# Side-chain requirements of a nanobody against an ArsR-type domain

The target was an HTH arsR-type domain-containing protein from *Candidatus* Lokiarchaeota archaeon.

Target sequence: MYEFIDEVVVFLKTLGDETRLNILYLLTKEQISAKNIEERLEKSQSTISQHLKSLIEAGLVDKINSDNPDEKAKIYKIKDKNIVKLIDNIKTFVISQKKAHLEKINDVNRLDTLL

Starting nanobody, numbered sequentially along the chain: EVQLVESGGGLVQPGGSLRLSCAASGRTSSIYDLAWFRQAPGQEREFVAGIVLDIDRPLYADSVRGRFTNSRDNSKNTLYLQMNSLRAEDTAVYYCAADTDDSRDYVIRGADFNYWGQGTLVTVSS

Backbone model:
């Protein structure tokens, strides 16, 4: 996969930020405005705006108009279903790795007790 | 070709609970998204909660987060909306809707839905 390694690295670096990951997790579960993201994550408007811009530029998030034509606020969403699956797979992998590690520690502690 | 019938609406006090049901019939294998929308008097219809069926993923409006829960019974082609901690602003006619157009897009918007139920009234009043 030599021909796309630079793009893959840039993509992974986009994902490697705590605030951007928290935004992505919210958007997998909810349709939400930037103001409500700011309130939920307790971050400034400028911080959320810059992270949303980065996520949009990376092709992970879209900004769309509300269904209500009187509503001026834009809502944000995960761009497509494959991105939702990717986010879910990353979370599941990390959680399963952590669970397996904790089970190893418990087994080692049990052996020490017997000794 | 898809019929949707809502039930379970009624009058409830603030802080109460209600469970809505949406029974789907007809060509239910063609459904890609199922969702609940609501419309209060003088307001536009708004998204409440939905499920993206091909990835089995519930999606919620921020306004109902933590209070409303989607679930479904595949054996009966039924979508449920459990509504807890009801507030006066939840008063609306609740509609079940189905989207039969295949899409990669991850969004639930009323304009994308081609089948609608008749609606069931939920009134939250002290």
């Amino acid at each position: 996969m030599y021909e796309f390694i630079d793009e893959v690295v840039v993509f992974l670096k986009t994902l490697g930020d705590e605030t951007r990951l928290n935004i992505l997790y919210l958007l997998t579960k909810e349709q939400i405005s930037a103001k409500n993201i700011e309130e939920r994550l307790e971050k400034s408007q400028s911080t959320i705006s810059q992270h949303l811009k980065s996520l949009i530029e990376a092709g992970l998030v879209d900004k769309i108009n509300s269904d209500n034509p009187d509503e001026k606020a834009k809502i944000y969403k995960i761009k497509d279903k494959n991105i939702v699956k990717l986010i879910d797979n990353i979370k599941t992998f990390v959680i399963s790795q952590k669970k397996a590690h904790l089970e190893k520690i418990n087994d080692v502690n049990r052996l020490d007790t017997l000794l | 070709e898809v019929q949707l019938v809502e039930s379970g609406g009624g009058l409830v006090q603030p802080g109460g609970s209600l469970r809505l049901s949406c029974a789907a019939s007809g060509r239910t294998s063609s459904i890609y998204d199922l969702a609940w929308f609501r419309q209060a008097p003088g307001q536009e219809r708004e998204f409440v909660a939905g499920i993206v069926l091909d990835i089995d993923r519930p999606l919620y409006a921020d306004s109902v987060r933590g209070r409303f829960t989607n679930s479904r019974d595949n054996s009966k082609n039924t979508l449920y909306l459990q509504m807890n901690s009801l507030r006066a602003e939840d008063t609306a006619v609740y509609y079940c809707a189905a989207d039969t157009d295949d899409s990669r897009d991850y969004v639930i918007r009323g304009a994308d839905f081609n089948y609608w139920g008749q609606g069931t009234l939920v009134t939250v009043s002290s």

All structures and outcomes described here were computed, and none was measured experimentally.

## 1. R109→F

In the starting nanobody, the first reference, R109 of CDR3 lay against target I64 and D67. With phenylalanine there, predicted binding was much weaker, and the complex could not be modelled reliably. A rigid, uncharged ring probably suited the acidic D67 less well than arginine.

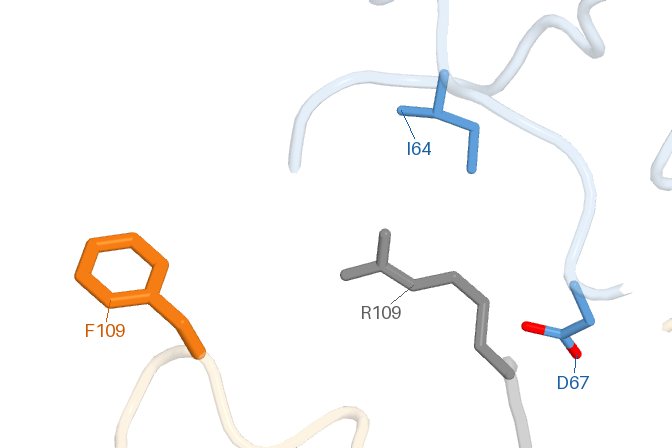
R109→F laid onto the reference pose near target I64 and D67, with the old side chain gray, the new one orange and target residues blue. In every panel, a dashed line is a polar contact in that particular model; only those that persist from model to model count as bonds in the text.

## 2. V107→H/R109→K

This variant changed V107, which touched target K77, and R109, beside target I64 and D67. Predicted binding became far weaker, with no dependable placement of the nanobody. Lysine preserved the positive charge, so the cause may have been histidine's bulk and polarity, the loss of arginine's shape, or both.

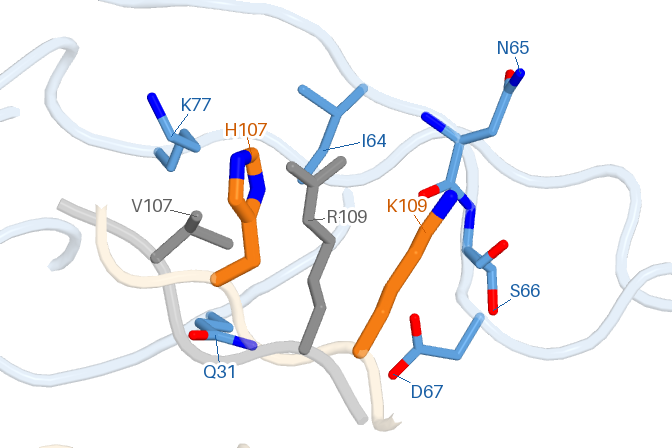
V107→H/R109→K laid onto the reference pose near target Q31, I64, D67 and K77.

## 3. R104→N/F113→M

In CDR3, R104 formed a salt bridge with target D80 and a backbone hydrogen bond with target K81, whereas F113 had no lasting target contact. Predicted binding was stronger, and this variant became the reference.

N104 kept the backbone bond and still lay against D80, while M113 made no steady contact. The salt bridge thus appeared dispensable, but the contacts did not explain the gain, and neither mutation was tested alone.

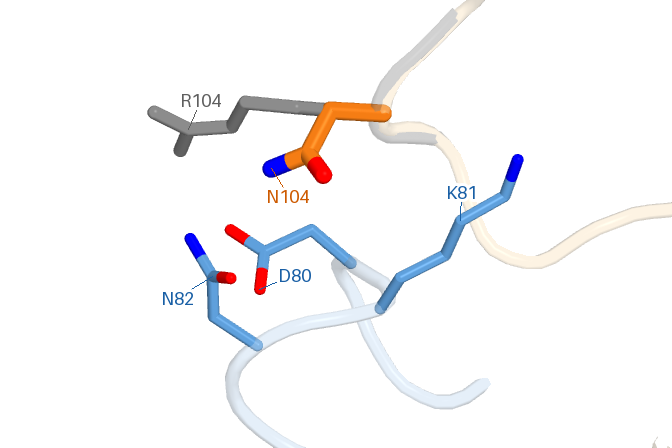
R104→N beside target D80, K81 and N82.

## 4. R57→Y

R57 of CDR2 hydrogen-bonded to target T28 and formed a salt bridge with target D88. Tyrosine made predicted binding much weaker and left the binding mode uncertain. A neutral ring cannot replace an ion pair, which probably accounted for the loss.

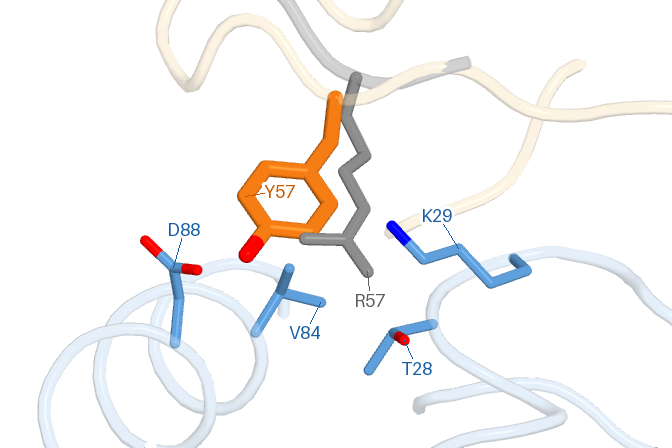
R57→Y near target T28, K29, V84 and D88.

## 5. N104→Q/Y106→F

N104 contacted target D80 and K81. Y106 sat among target T28, I78, D80 and V84 and hydrogen-bonded to the backbones of T28 and K79. Predicted binding was essentially unchanged, and the reference was retained.

F106 kept the ring's packing but neither hydrogen bond, Q104 kept only the backbone bond to K81, and binder R57 gained contact with V84. Unless these changes offset one another, the ring mattered more than its hydroxyl.

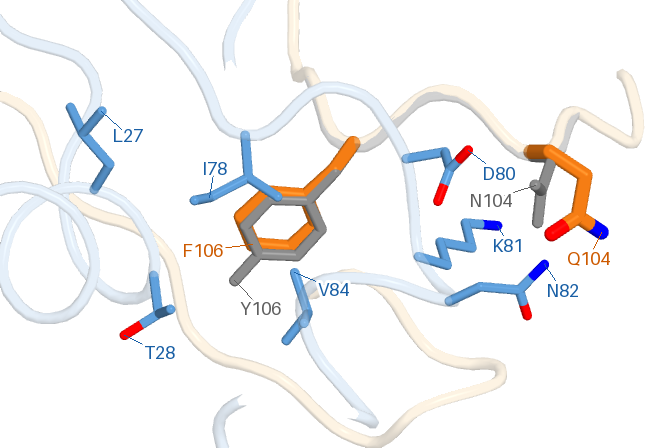
N104→Q/Y106→F among target T28, I78, D80, K81 and V84.

## 6. Y106→V

Valine replaced the ring that lay among target T28, I78, D80 and V84. The result was far weaker predicted binding, without a trustworthy model of the complex. Although hydrophobic, valine was probably too short to fill the space that tyrosine or phenylalanine occupied.

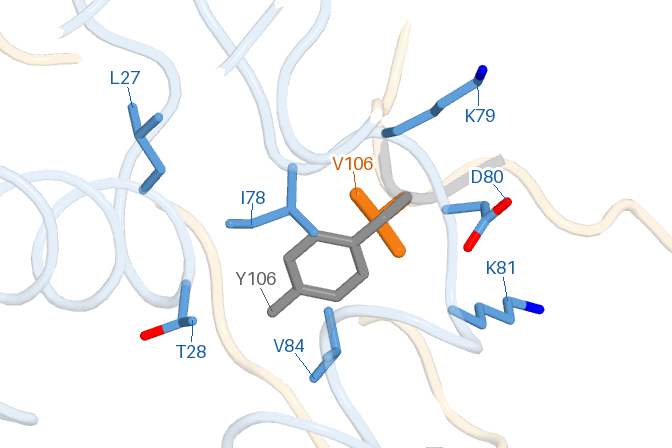
Y106→V among target T28, I78, D80 and V84.

## 7. P58→Q

P58 of CDR2 only grazed target T28 and K29. Glutamine left predicted binding about the same and was not carried forward. Its contact was equally marginal, although binder R57 again gained contact with target V84. This side chain seemed to contribute little to the interface.

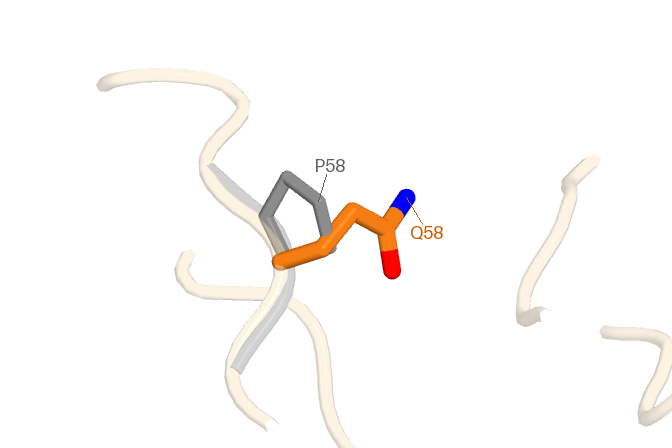
P58→Q, with no target residue close enough to be drawn.

## 8. G110→R

G110 of CDR3 reached target D67 only through a backbone hydrogen bond. Arginine gave stronger predicted binding, and the mutation joined R104→N/F113→M in the reference.

R110 preserved that bond, rested against D67, formed a salt bridge with it and added a hydrogen bond to its backbone. The gain probably came from giving this acidic loop residue a long, positively charged partner.

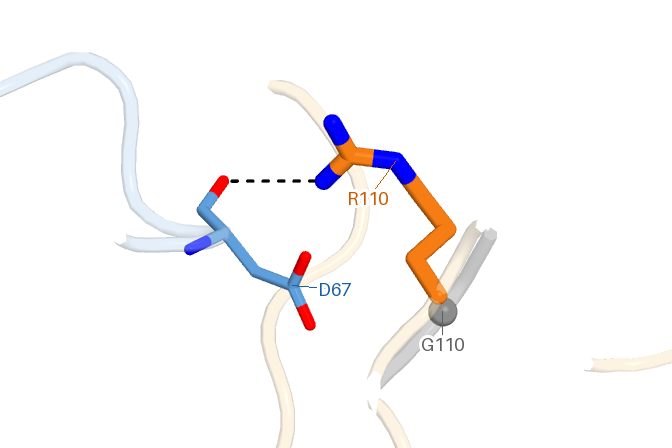
G110→R beside target D67.

## 9. L59→F/R110→S

L59 of CDR2 lay along target K29, E30 and Q31, and R110 paired with target D67. Predicted binding was much weaker than for the reference.

F59 touched the same residues, and S110 hydrogen-bonded to D67 without a salt bridge. Binder F47 and Y60 lost their contacts with Q31, and binder N104 its contact with target D80. The larger ring may have displaced its neighbours, but its effect could not be separated from the loss of charge.

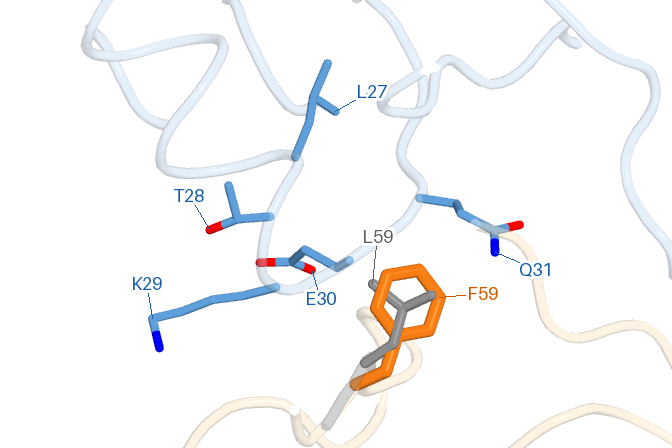
L59→F along target residues L27 to Q31.

## 10. N104→W/Y106→R

N104 adjoined target D80 and K81, while Y106 filled the site around target I78 and V84. Together the mutations made predicted binding far weaker, and no convincing complex emerged. A charge in that partly hydrophobic site was a plausible cause, although tryptophan's bulk may also have interfered.

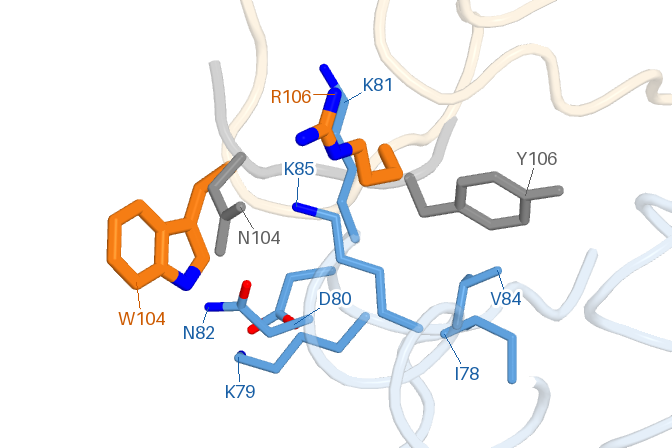
N104→W/Y106→R laid onto the reference pose near target I78, D80, K81 and V84.

## 11. V107→W

V107 of CDR3 touched only target K77. With tryptophan, predicted binding was much weaker. W107 reached target Q31, I64 and I75 as well as K77, but binder Y106 lost its backbone hydrogen bond with target K79. The large ring probably pushed the loop out of position, at a cost that broader contact did not repay.

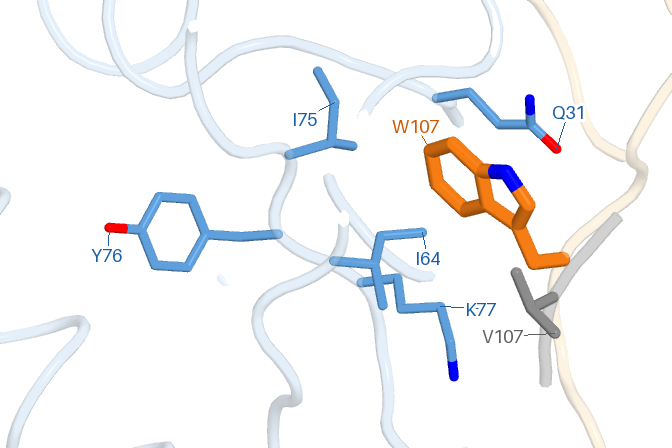
V107→W among target Q31, I64, I75 and K77.

## 12. L59→F/N104→A

L59 contacted target residues K29 to Q31, and N104 contacted target D80 and K81. This variant had far weaker predicted binding and no well-defined orientation on the target. Both variants containing F59 had now fared poorly, casting suspicion on the ring, although each carried a second mutation.

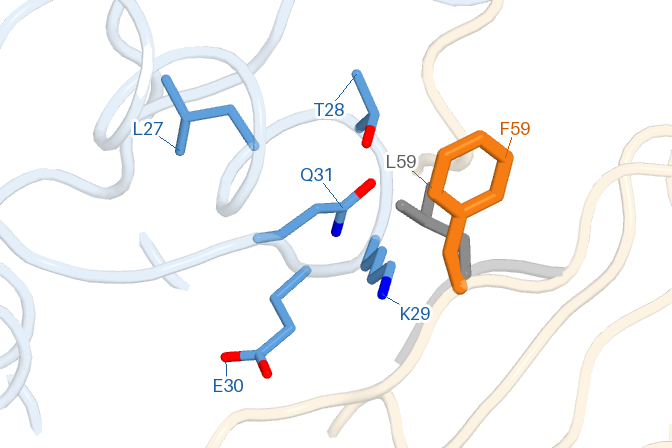
L59→F laid onto the reference pose along target residues L27 to Q31.

## 13. R57→W/L59→Y

Aromatic residues replaced R57, which engaged target T28, V84 and D88, and L59, beside target residues K29 to Q31. Predicted binding weakened greatly, and new contacts could not be assigned with confidence. Loss of the D88 salt bridge and crowding at position 59 were both plausible explanations.

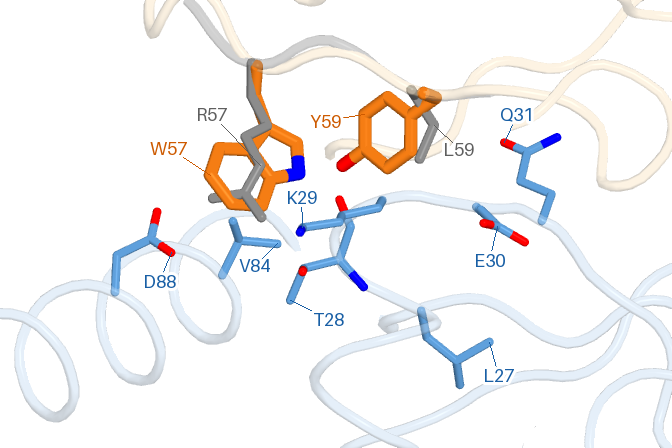
R57→W/L59→Y laid onto the reference pose near target T28, K29, E30, V84 and D88.

## 14. Y106→P/R109→S

Y106 occupied its site beside target I78 and V84, whereas R109 now only brushed target I64 and D67. Much weaker predicted binding followed, with no reliable structure. Proline lacks both an aromatic ring and a backbone NH, so it probably disrupted packing and the pairing with target K79. Serine may also have contributed.

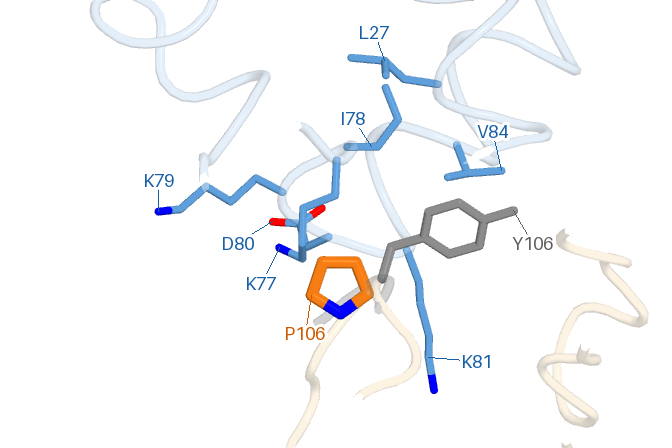
Y106→P laid onto the reference pose near target I78, K79, D80 and V84.

## 15. I55→N/N104→S

I55 of CDR2 rested against target K81 and V84, and N104 met target D80 and K81. Predicted binding proved far weaker, and the nanobody's placement was uncertain. Polar asparagine may have spoiled a hydrophobic contact, although the two mutations were not tested separately.

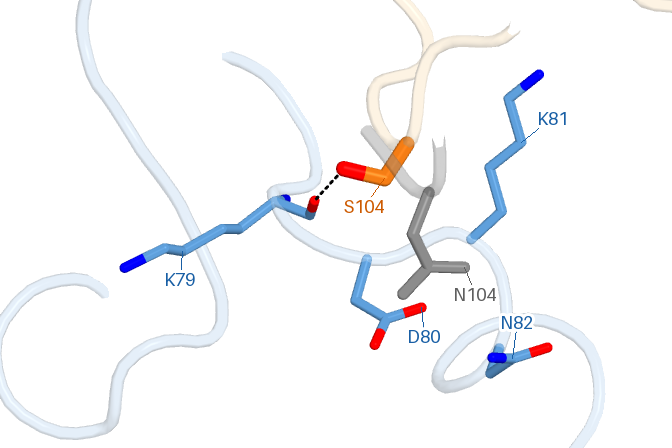
N104→S beside target K79, D80, K81 and N82.

## 16. V107→D/R110→E

Acidic residues replaced V107, next to target K77, and R110, the partner of target D67. Predicted binding was much weaker, and no credible complex was obtained. E110 probably repelled D67, and any attraction between D107 and K77 was apparently insufficient to compensate.

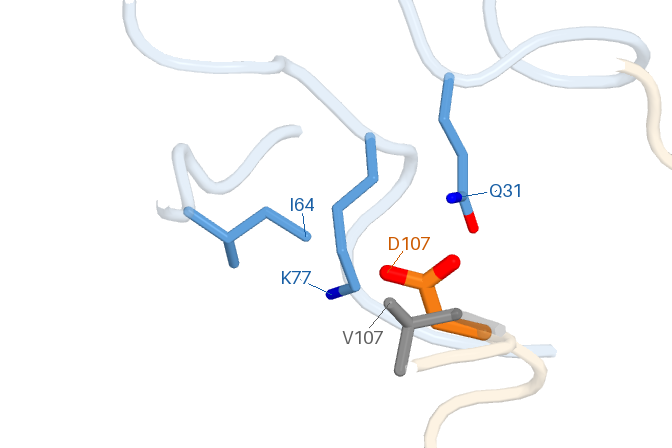
V107→D laid onto the reference pose near target Q31, I64 and K77.

## The best design and the target's preferences

Variant 8, carrying R104→N/G110→R/F113→M, ranked highest. Its predicted binding was much stronger than that of the starting nanobody, and its interface was modelled with moderate confidence.

Final sequence: EVQLVESGGGLVQPGGSLRLSCAASGRTSSIYDLAWFRQAPGQEREFVAGIVLDIDRPLYADSVRGRFTNSRDNSKNTLYLQMNSLRAEDTAVYYCAADTDDSNDYVIRRADMNYWGQGTLVTVSS

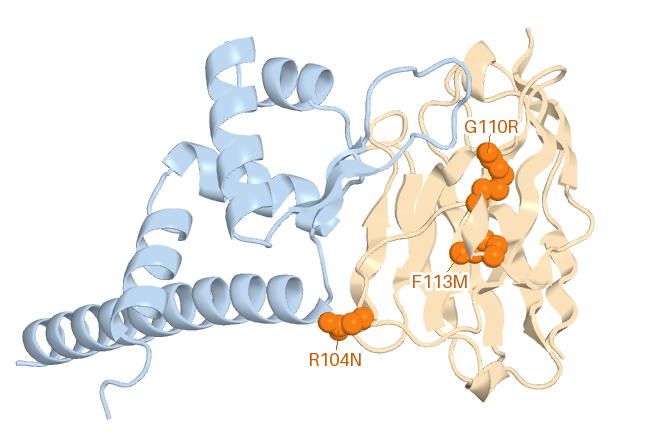
The final complex, with the target pale blue, the binder pale orange and side chains that differ from the start as orange spheres.

The predictions favored arginines at binder positions 57 and 110, facing target D88 and D67, and tyrosine or phenylalanine at 106, against target T28, I78 and V84. They also favored a compact valine at 107 and arginine over phenylalanine at 109. Support for binder I55, L59 and N104 came only from paired mutations. Backbone hydrogen bonds from binder Y60, N104 and Y106 to target K29, Q31, K81 and K79 underpinned the modelled interface.

The predictions argued against removing the ring at 106, placing bulk at 107 or making 57 aromatic. Less directly, they disfavored aromatic residues at 59, a polar residue at 55 and acidic residues at 107 and 110.